# Editing a nanobody against a Kribbella polyketide cyclase

The starting design is a 126-residue nanobody that sits against helices, strands and loops of its target, a polyketide cyclase from Kribbella (possibly one domain of it).

Target sequence: MTAHQTFTVRHVLEVPPAQVFWAFADPAAKAAWSLGPADWKPHYELDLRVGGHEIFSGGPPGGEVHTIEARYLDVVADERIIYAYDVRVDDTRAVAALATIQFTPTPPGTTITWTEQAAFLHDGDHSLFQRHLRNVVRSLARYLAPA

Starting nanobody: QVQLQESGGGLVQAGGSLRLSCAASGNTSGIDYMGWYRQAPGKERELVASIFSDGSTNYADSVKGRFTISRDNAKNTVYLQMNSLKPEDTAVYYCAALTPSEIDTPFAFTRTLPYWGQGTQVTVSS

This is the structural model for those sequences.
């Protein structure tokens, strides 16, 4: 059964927009705050540019393998990232989505606005998707927190 | 390591009410998400209602206004109050749970949930 939902998370980050954007653009930075546990043995590729791709695959040892394939549609340095992606669990597509991420200066920091427009191709509890998005933004905030 | 035990199912006439309980035992200090799912004969298991430790809830459209989920964190128990029951609500009702670490992992929203109860039958006669 297919369900469609839109979720937005807004959060104030304590660093300027260029540093927030760097956390998405630098492969080592993006991996540090966005990937799961190391024992999931993730495969990760990142090419943050229009027409570029992001590929993740991984999962708990002995469990289901999750694969994200994303294509970047719009990238404006320090301002905006838009990408389309799907999530597959083993060989079955579970989610197809558009993500829009905006960085608005709120000196001395940045307000990030992260919107997901998702089609769910499974009958699970889609409120877990929204909780996950909030947790991802919190992870980014912890990563960027001043020393 | 978490065990879930449902109770409160039974036979009830349409328009009636039932209250389901799901008690968690084992390592329950880490349970964040608890949810009720149901499976009618010949159908896939579907979400009914869910609740997070912060009290936020979600309901299937088919039960909004009729069912209420609540939890007692001190007892590690979730409740489903089912009012204005219809024959279409006839199903086996299952409780499911996630720990905070399992919610925080990537893709928790696409994973098979790790903890399930054995189910309790609800039958609504016309």
């Amino acid at each position: 059964m297919t369900a469609h939902q839109t979720f937005t998370v807004r959060h104030v980050l304590e660093v300027p927009p260029a540093q927030v954007f760097w956390a998405f653009a630098d492969p080592a930075a993006k991996a540090a705050w966005s990937l799961g546990p190391a024992d999931w043995k993730p495969h990760y590729e990142l090419d943050l540019r229009v027409g570029g791709h992001e590929i993740f695959s991984g999962g708990p040892p002995g469990g289901e393998v999750h694969t994200i394939e994303a294509r970047y549609l719009d990238v404006v340095a320090d301002e905006r990232i838009i990408y389309a992606y799907d999530v597959r669990v083993d060989d079955t597509r579970a989610v197809a989505a558009l993500a829009t991420i905006q960085f608005t200066p709120t000196p001395p920091g940045t307000t990030i606005t992260w919107t997901e427009q998702a089609a769910f191709l499974h009958d699970g509890d889609h409120s877990l998707f929204q909780r996950h998005l909030r947790n991802v933004v919190r992870s980014l905030a912890r990563y960027l927190a001043p020393a | 390591q978490v065990q879930l035990q449902e109770s409160g199912g039974g036979l009830v006439q349409a328009g009636g009410s039932l209250r389901l309980s799901c008690a968690a035992s084992g390592n329950t200090s880490g349970i964040d998400y608890m949810g009720w799912y149901r499976q009618a004969p010949g159908k896939e298991r579907e979400l009914v209602a869910s609740i997070f430790s912060d009290g936020s809830t979600n309901y299937a459209d088919s039960v909004k206004g009729r069912f209420t989920i609540s939890r007692d964190n001190a007892k590690n128990t979730v409740y489903l109050q089912m009012n204005s029951l219809k024959p279409e609500d006839t199903a086996v009702y299952y409780c499911a749970a996630l720990t905070p670490s399992e919610i925080d992992t990537p893709f928790a929203f696409t994973r098979t949930l790790p903890y399930w109860g054995q189910g309790t039958q609800v039958t609504v006669s016309s």

Numbering is sequential along each chain, not by an antibody scheme. The binder's Y33, S50 and N58 hydrogen-bond to the target's D125, while its D32 and D54 form salt bridges with the target's R131. Its long CDR3 loop reaches across the target's W40, H66 and H132.

All structures and binding changes here are computed predictions, not laboratory measurements. Each mutant is made from the running best and compared with it.

## S50H

Problem: The binder's S50, in CDR2, hydrogen-bonds to the target's D125. What happens with histidine there?

Solution: The mutant ranks far worse. H50 keeps the bond, but the binder's N58 loses its own bond to D125, and both N58 and F52 lose contact with the target's S127. The ring probably crowds its neighbors.

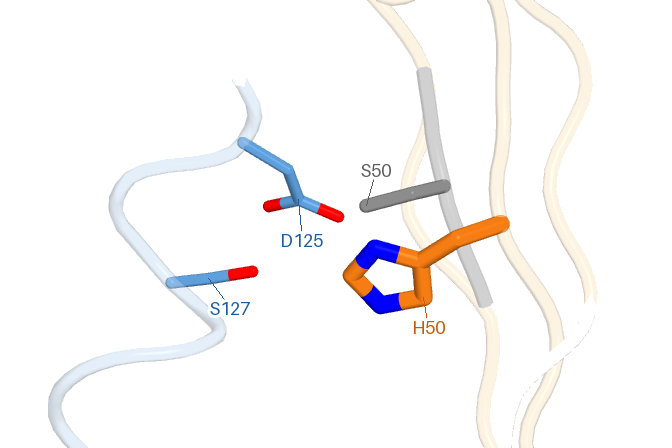
S50H beside the target's D125 and S127, with the old side chain gray, the new one orange and target residues blue. Dashes in these pictures mark polar contacts in a single prediction; the discussion ignores those that don't recur across predictions.

## S50R and R111Q

Problem: Arginine replaces the binder's S50, partner of the target's D125. Glutamine replaces CDR3's R111, which grazes the target's P60, E64 and H66. How does the pair fare?

Solution: The predicted effect is strongly negative, and the binder cannot be placed reliably. Arginine could complement aspartate but may be too long here, although either edit could be responsible.

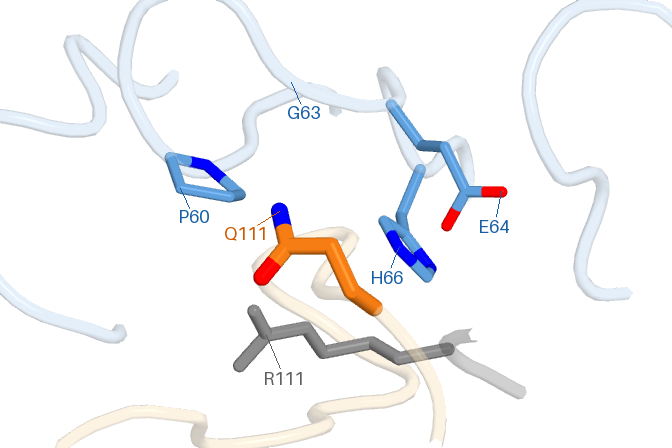
R111Q laid onto the earlier design's pose, near the target's P60, G63, E64 and H66.

## T105G and P106G

Problem: In CDR3, the binder's T105 and P106 rest against the target's W40, and P106 also meets its G36. What if both become glycine?

Solution: The mutant ranks better and becomes the running best. The glycines only brush the target, and the binder's F107 leaves the target's F56, H66 and I68, but the binder's I103 and D104 gain contact with the target's H132. Added flexibility may let the loop settle against that helix. Neither edit can be credited alone.

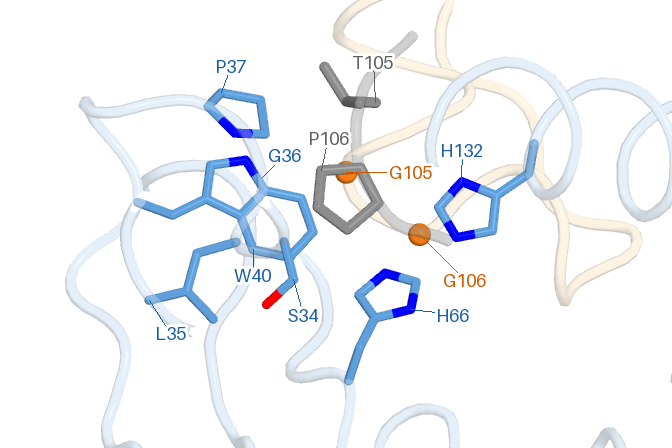
T105G and P106G near the target's G36, P37, W40, H66 and H132.

## S101K

Problem: The binder's S101, in CDR3, lightly touches the target's P37. What does lysine do here?

Solution: The edit is predicted to stabilize the complex and is carried forward. K101 forms a salt bridge with the target's D39 and lies against its P37 and W40. The binder's backbone also gains hydrogen bonds to the target's H132 and H66. Lysine probably supplies both the reach and the charge that D39 needs.

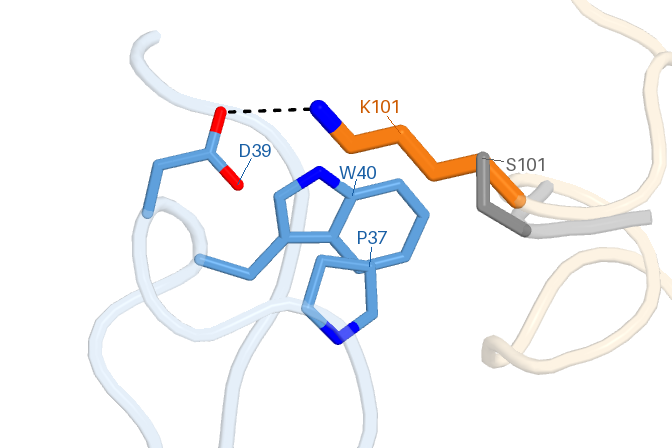
S101K with the target's P37, D39 and W40.

## G106P

Problem: The backbone of the binder's G106 now hydrogen-bonds to the target's H66. What follows if proline returns?

Solution: The modelled interaction gets much weaker. P106 contacts the target's W40 and F56, but the bond to H66 disappears. Proline has no backbone NH and restricts the loop's shape, either of which could explain the loss.

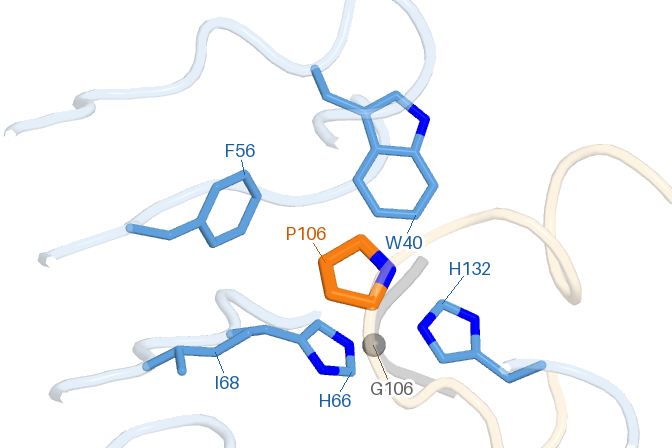
G106P among the target's W40, F56, H66, I68 and H132.

## D104N

Problem: The binder's D104, in CDR3, hydrogen-bonds to the target's N135 and, through its backbone, to the target's H132. How does neutral asparagine compare?

Solution: It ranks about the same and is not kept. N104 still bonds to N135, though no longer to H132. The negative charge seems dispensable.

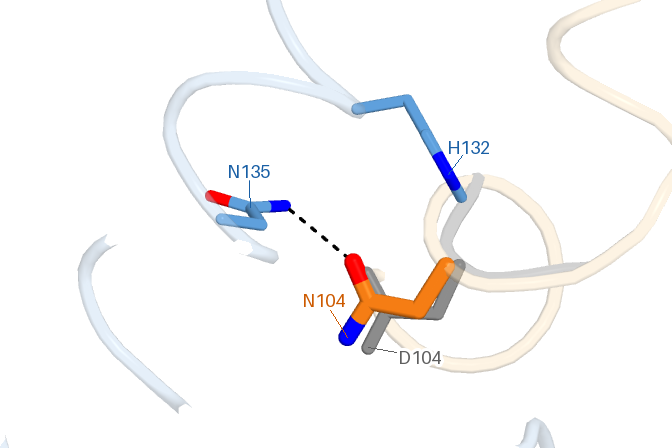
D104N beside the target's H132 and N135.

## S56E

Problem: The binder's S56, in CDR2, just reaches the target's R131. What does glutamate change?

Solution: The predicted effect is neutral, so serine stays. E56 forms salt bridges with the target's R131 and R134. Their benefit may be offset by the cost of shedding water, and R131 already has acidic partners.

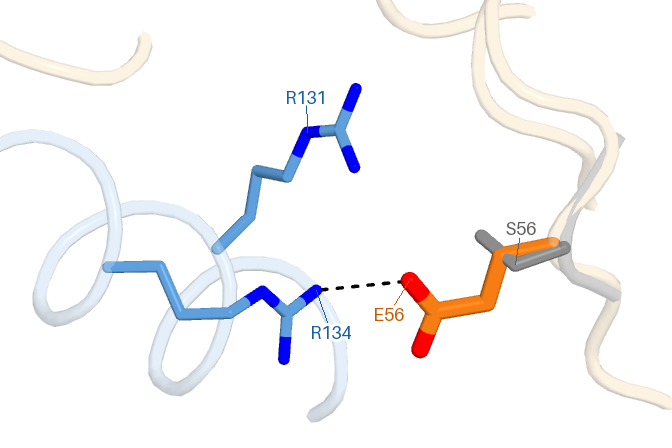
S56E with the target's R131 and R134.

## S50K

Problem: Lysine alone replaces the binder's S50, which bonds to the target's D125. Which way does the prediction move?

Solution: The edit is computed to be highly unfavorable, leaving no dependable binding arrangement. As with histidine and arginine, lack of room is a likely cause, despite the complementary charge.

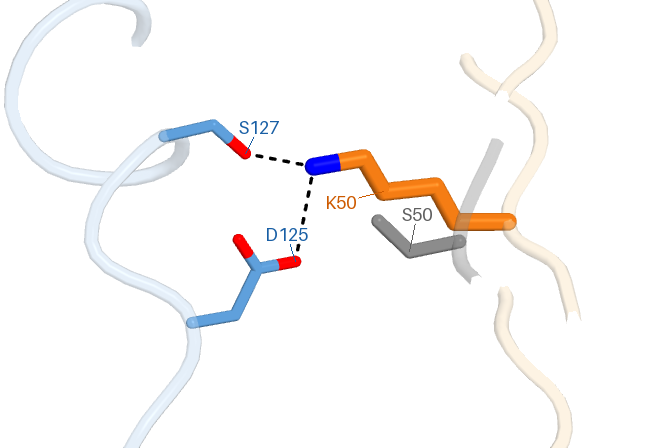
S50K near the target's D125 and S127.

## A108F

Problem: The binder's A108, in CDR3, sits against the target's L128 and H132. What is the effect of phenylalanine?

Solution: The modelled interaction gets stronger, making this the running best. F108 contacts the target's H66 instead. The binder's F107 leaves the target's W40 for its V87 and F129, and takes over from G106 in bonding to H66 through the backbone. The gain probably reflects a rearranged loop with better nonpolar packing.

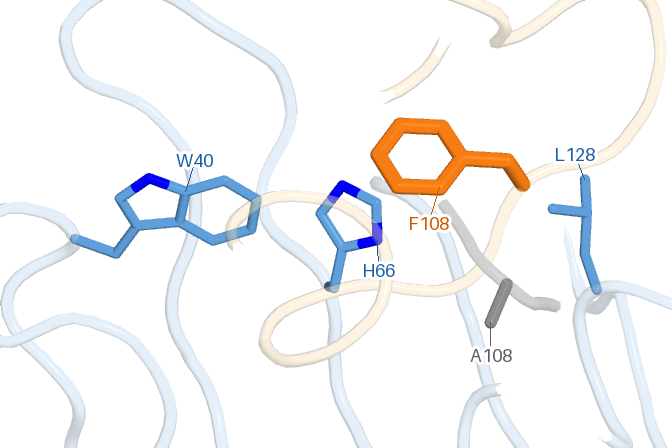
A108F, with the old binder laid onto the new pose, near the target's W40, H66 and L128.

## E102D

Problem: The binder's E102, in CDR3, leans on the target's W40. Does shortening it to aspartate matter?

Solution: The ranking is essentially unchanged, and glutamate stays. D102 only skims W40, suggesting that this contact contributes little.

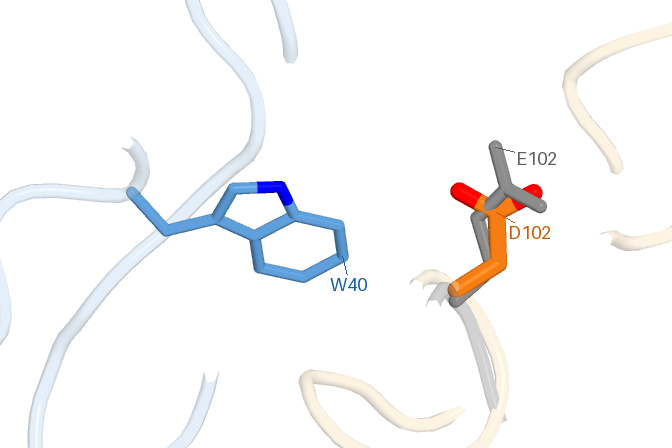
E102D beside the target's W40.

## S50L and F107N

Problem: Leucine replaces the binder's S50, partner of the target's D125. Asparagine replaces the binder's F107, which contacts the target's V87 and F129 and bonds through its backbone to H66. What results?

Solution: The pair is predicted to destabilize the complex greatly, and the binder's position becomes uncertain. Leucine adds bulk and cannot hydrogen-bond through its side chain, while asparagine is a poor match for a nonpolar patch. Their shares cannot be separated.

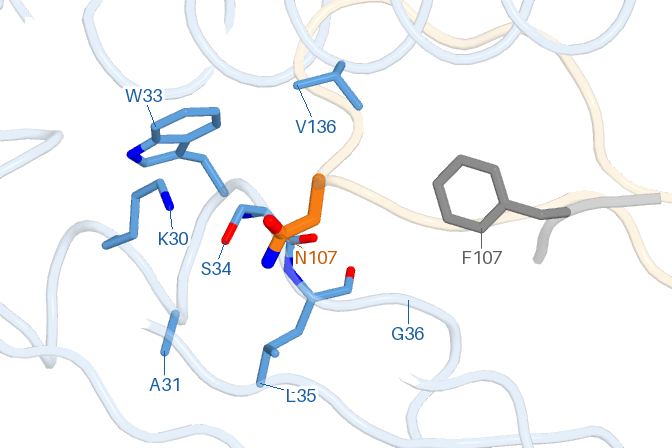
F107N laid onto the earlier design's pose, near the target's W33, S34, L35, G36 and V136.

## G106F

Problem: The binder's G106 now has only glancing contact with the target's W40, H66 and H132. How does phenylalanine fare there?

Solution: It ranks worse. F106 meets the target's I68 and H132 and makes a backbone bond to its H66, but the binder's F107 and F108 lose their interactions with H66. Like proline, it may deny the loop a shape that glycine allows.

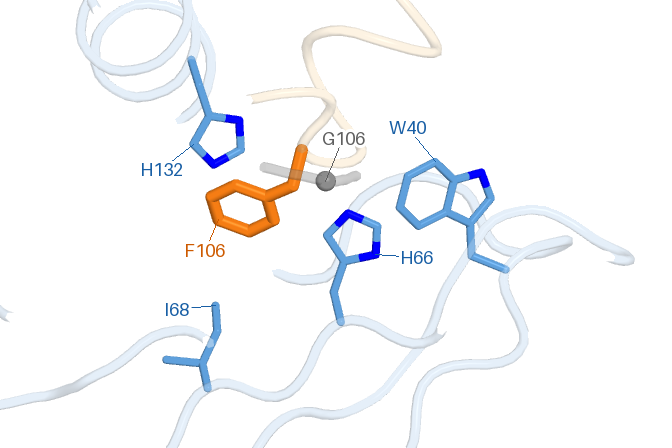
G106F among the target's W40, H66, I68 and H132.

## G106F and F108G

Problem: The binder's G106, grazing the target's W40, H66 and H132, trades residues with its F108, which rests on H66. What does moving the ring do?

Solution: The predicted effect is negative, and the pose shifts. F106 contacts the target's F56, H66, I68 and H132, while G108 makes little contact. The binder's D104 and F107 lose their backbone bonds to the target. Removing the ring at 108 does not rescue G106F, so placement seems to matter more than aromatic content.

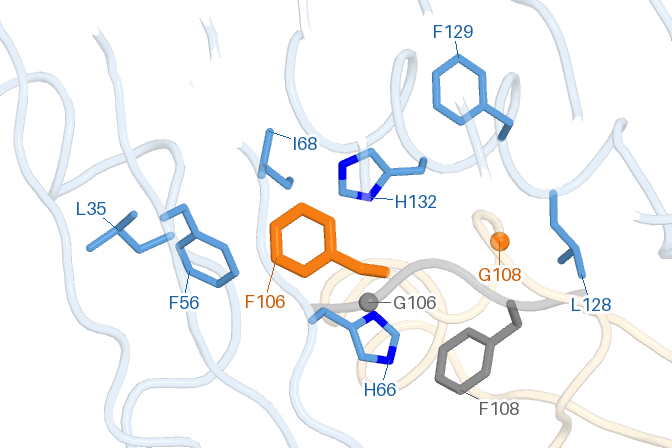
G106F and F108G near the target's F56, H66, I68, L128, F129 and H132.

## Y33L and D104G

Problem: The binder's Y33, in CDR1, bonds to the target's D125 and lies against its L128. The binder's D104 bonds to the target's H132 and N135. What happens with leucine and glycine, respectively?

Solution: The mutant ranks far worse, with no trustworthy placement on the target. Both edits remove side chains that hydrogen-bond, a plausible cause, but neither is tested alone.

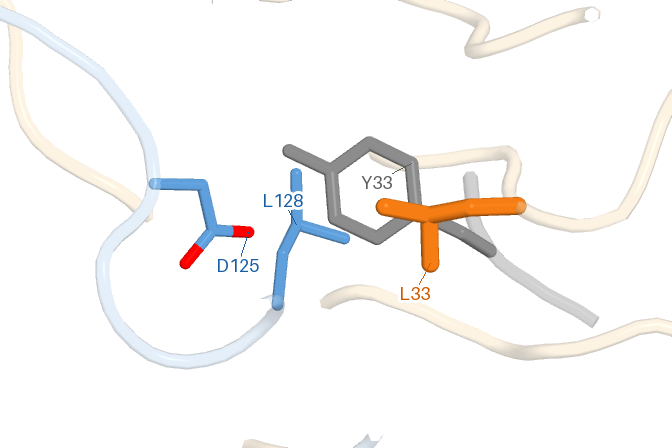
Y33L beside the target's D125 and L128.

## N58T

Problem: The binder's N58, in CDR2, hydrogen-bonds to the target's D125. How does threonine compare?

Solution: The modelled interaction holds about steady, and the edit is not kept. T58 only brushes the target's D125 and S127. The bond appears expendable, perhaps because the binder's Y33 and S50 still hold D125.

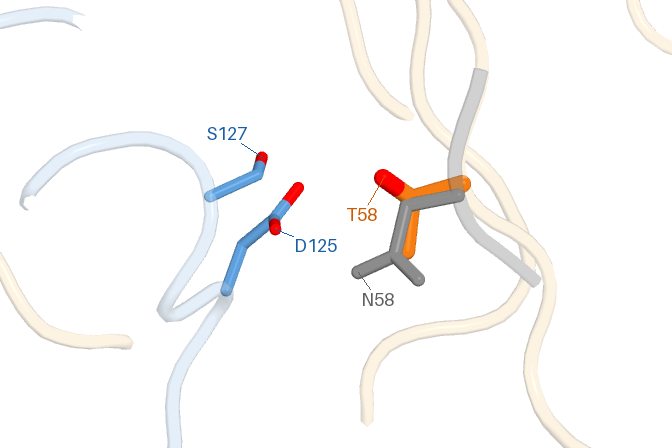
N58T near the target's D125 and S127.

## L113Y

Problem: The binder's L113, in CDR3, is in faint contact with the target's L128. What does tyrosine bring?

Solution: The edit is computed to be unfavorable. Y113 presses against L128 and bonds to the backbone of the target's D125, but the binder's F107 loses its hold on the target's H66 and V87. Disturbing the loop may cost more than the new contacts repay.

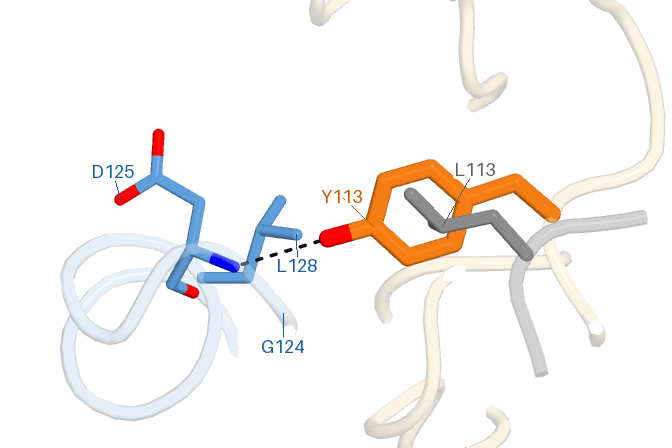
L113Y with the target's G124, D125 and L128.

## What the target wants

The best design carries S101K, T105G, P106G and A108F. It ranks far better than the start, and its interface is predicted with confidence.

Final nanobody: QVQLQESGGGLVQAGGSLRLSCAASGNTSGIDYMGWYRQAPGKERELVASIFSDGSTNYADSVKGRFTISRDNAKNTVYLQMNSLKPEDTAVYYCAALTPKEIDGGFFFTRTLPYWGQGTQVTVSS

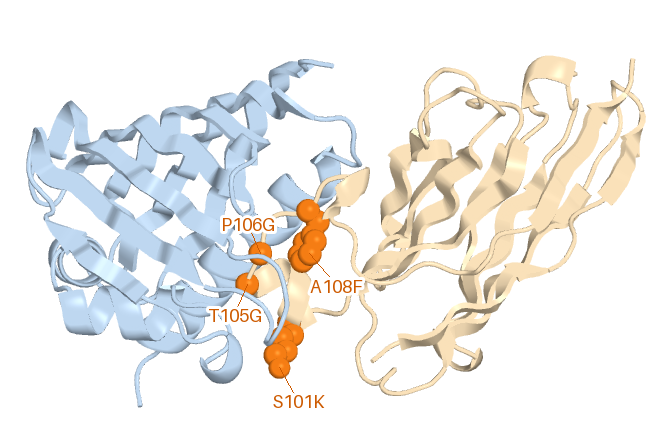
The final complex, target pale blue and binder pale orange, with side chains that differ from the start as orange spheres.

Around the target's D125, the predictions favor keeping the binder's small, polar S50: every mutant with a larger residue there ranks far worse. The binder's Y33 also bonds to D125, and its D32, F52 and D54 engage the target's R131, though none is tested alone.

In CDR3, the predictions favor a long, positive side chain at 101 for the target's D39, glycines at 105 and 106, and phenylalanine at 108 against the target's H66. In that arrangement, the binder's F107 covers the target's V87 and F129, its F109 meets the target's V89 and A94, and its I103 and D104 hold the target's H132. Conservative edits at binder positions 58, 102 and 104 appear neutral, as does glutamate at 56.

The predictions argue against bulk at 50, proline or phenylalanine at 106, tyrosine at 113, and more generally against new contacts that displace existing ones.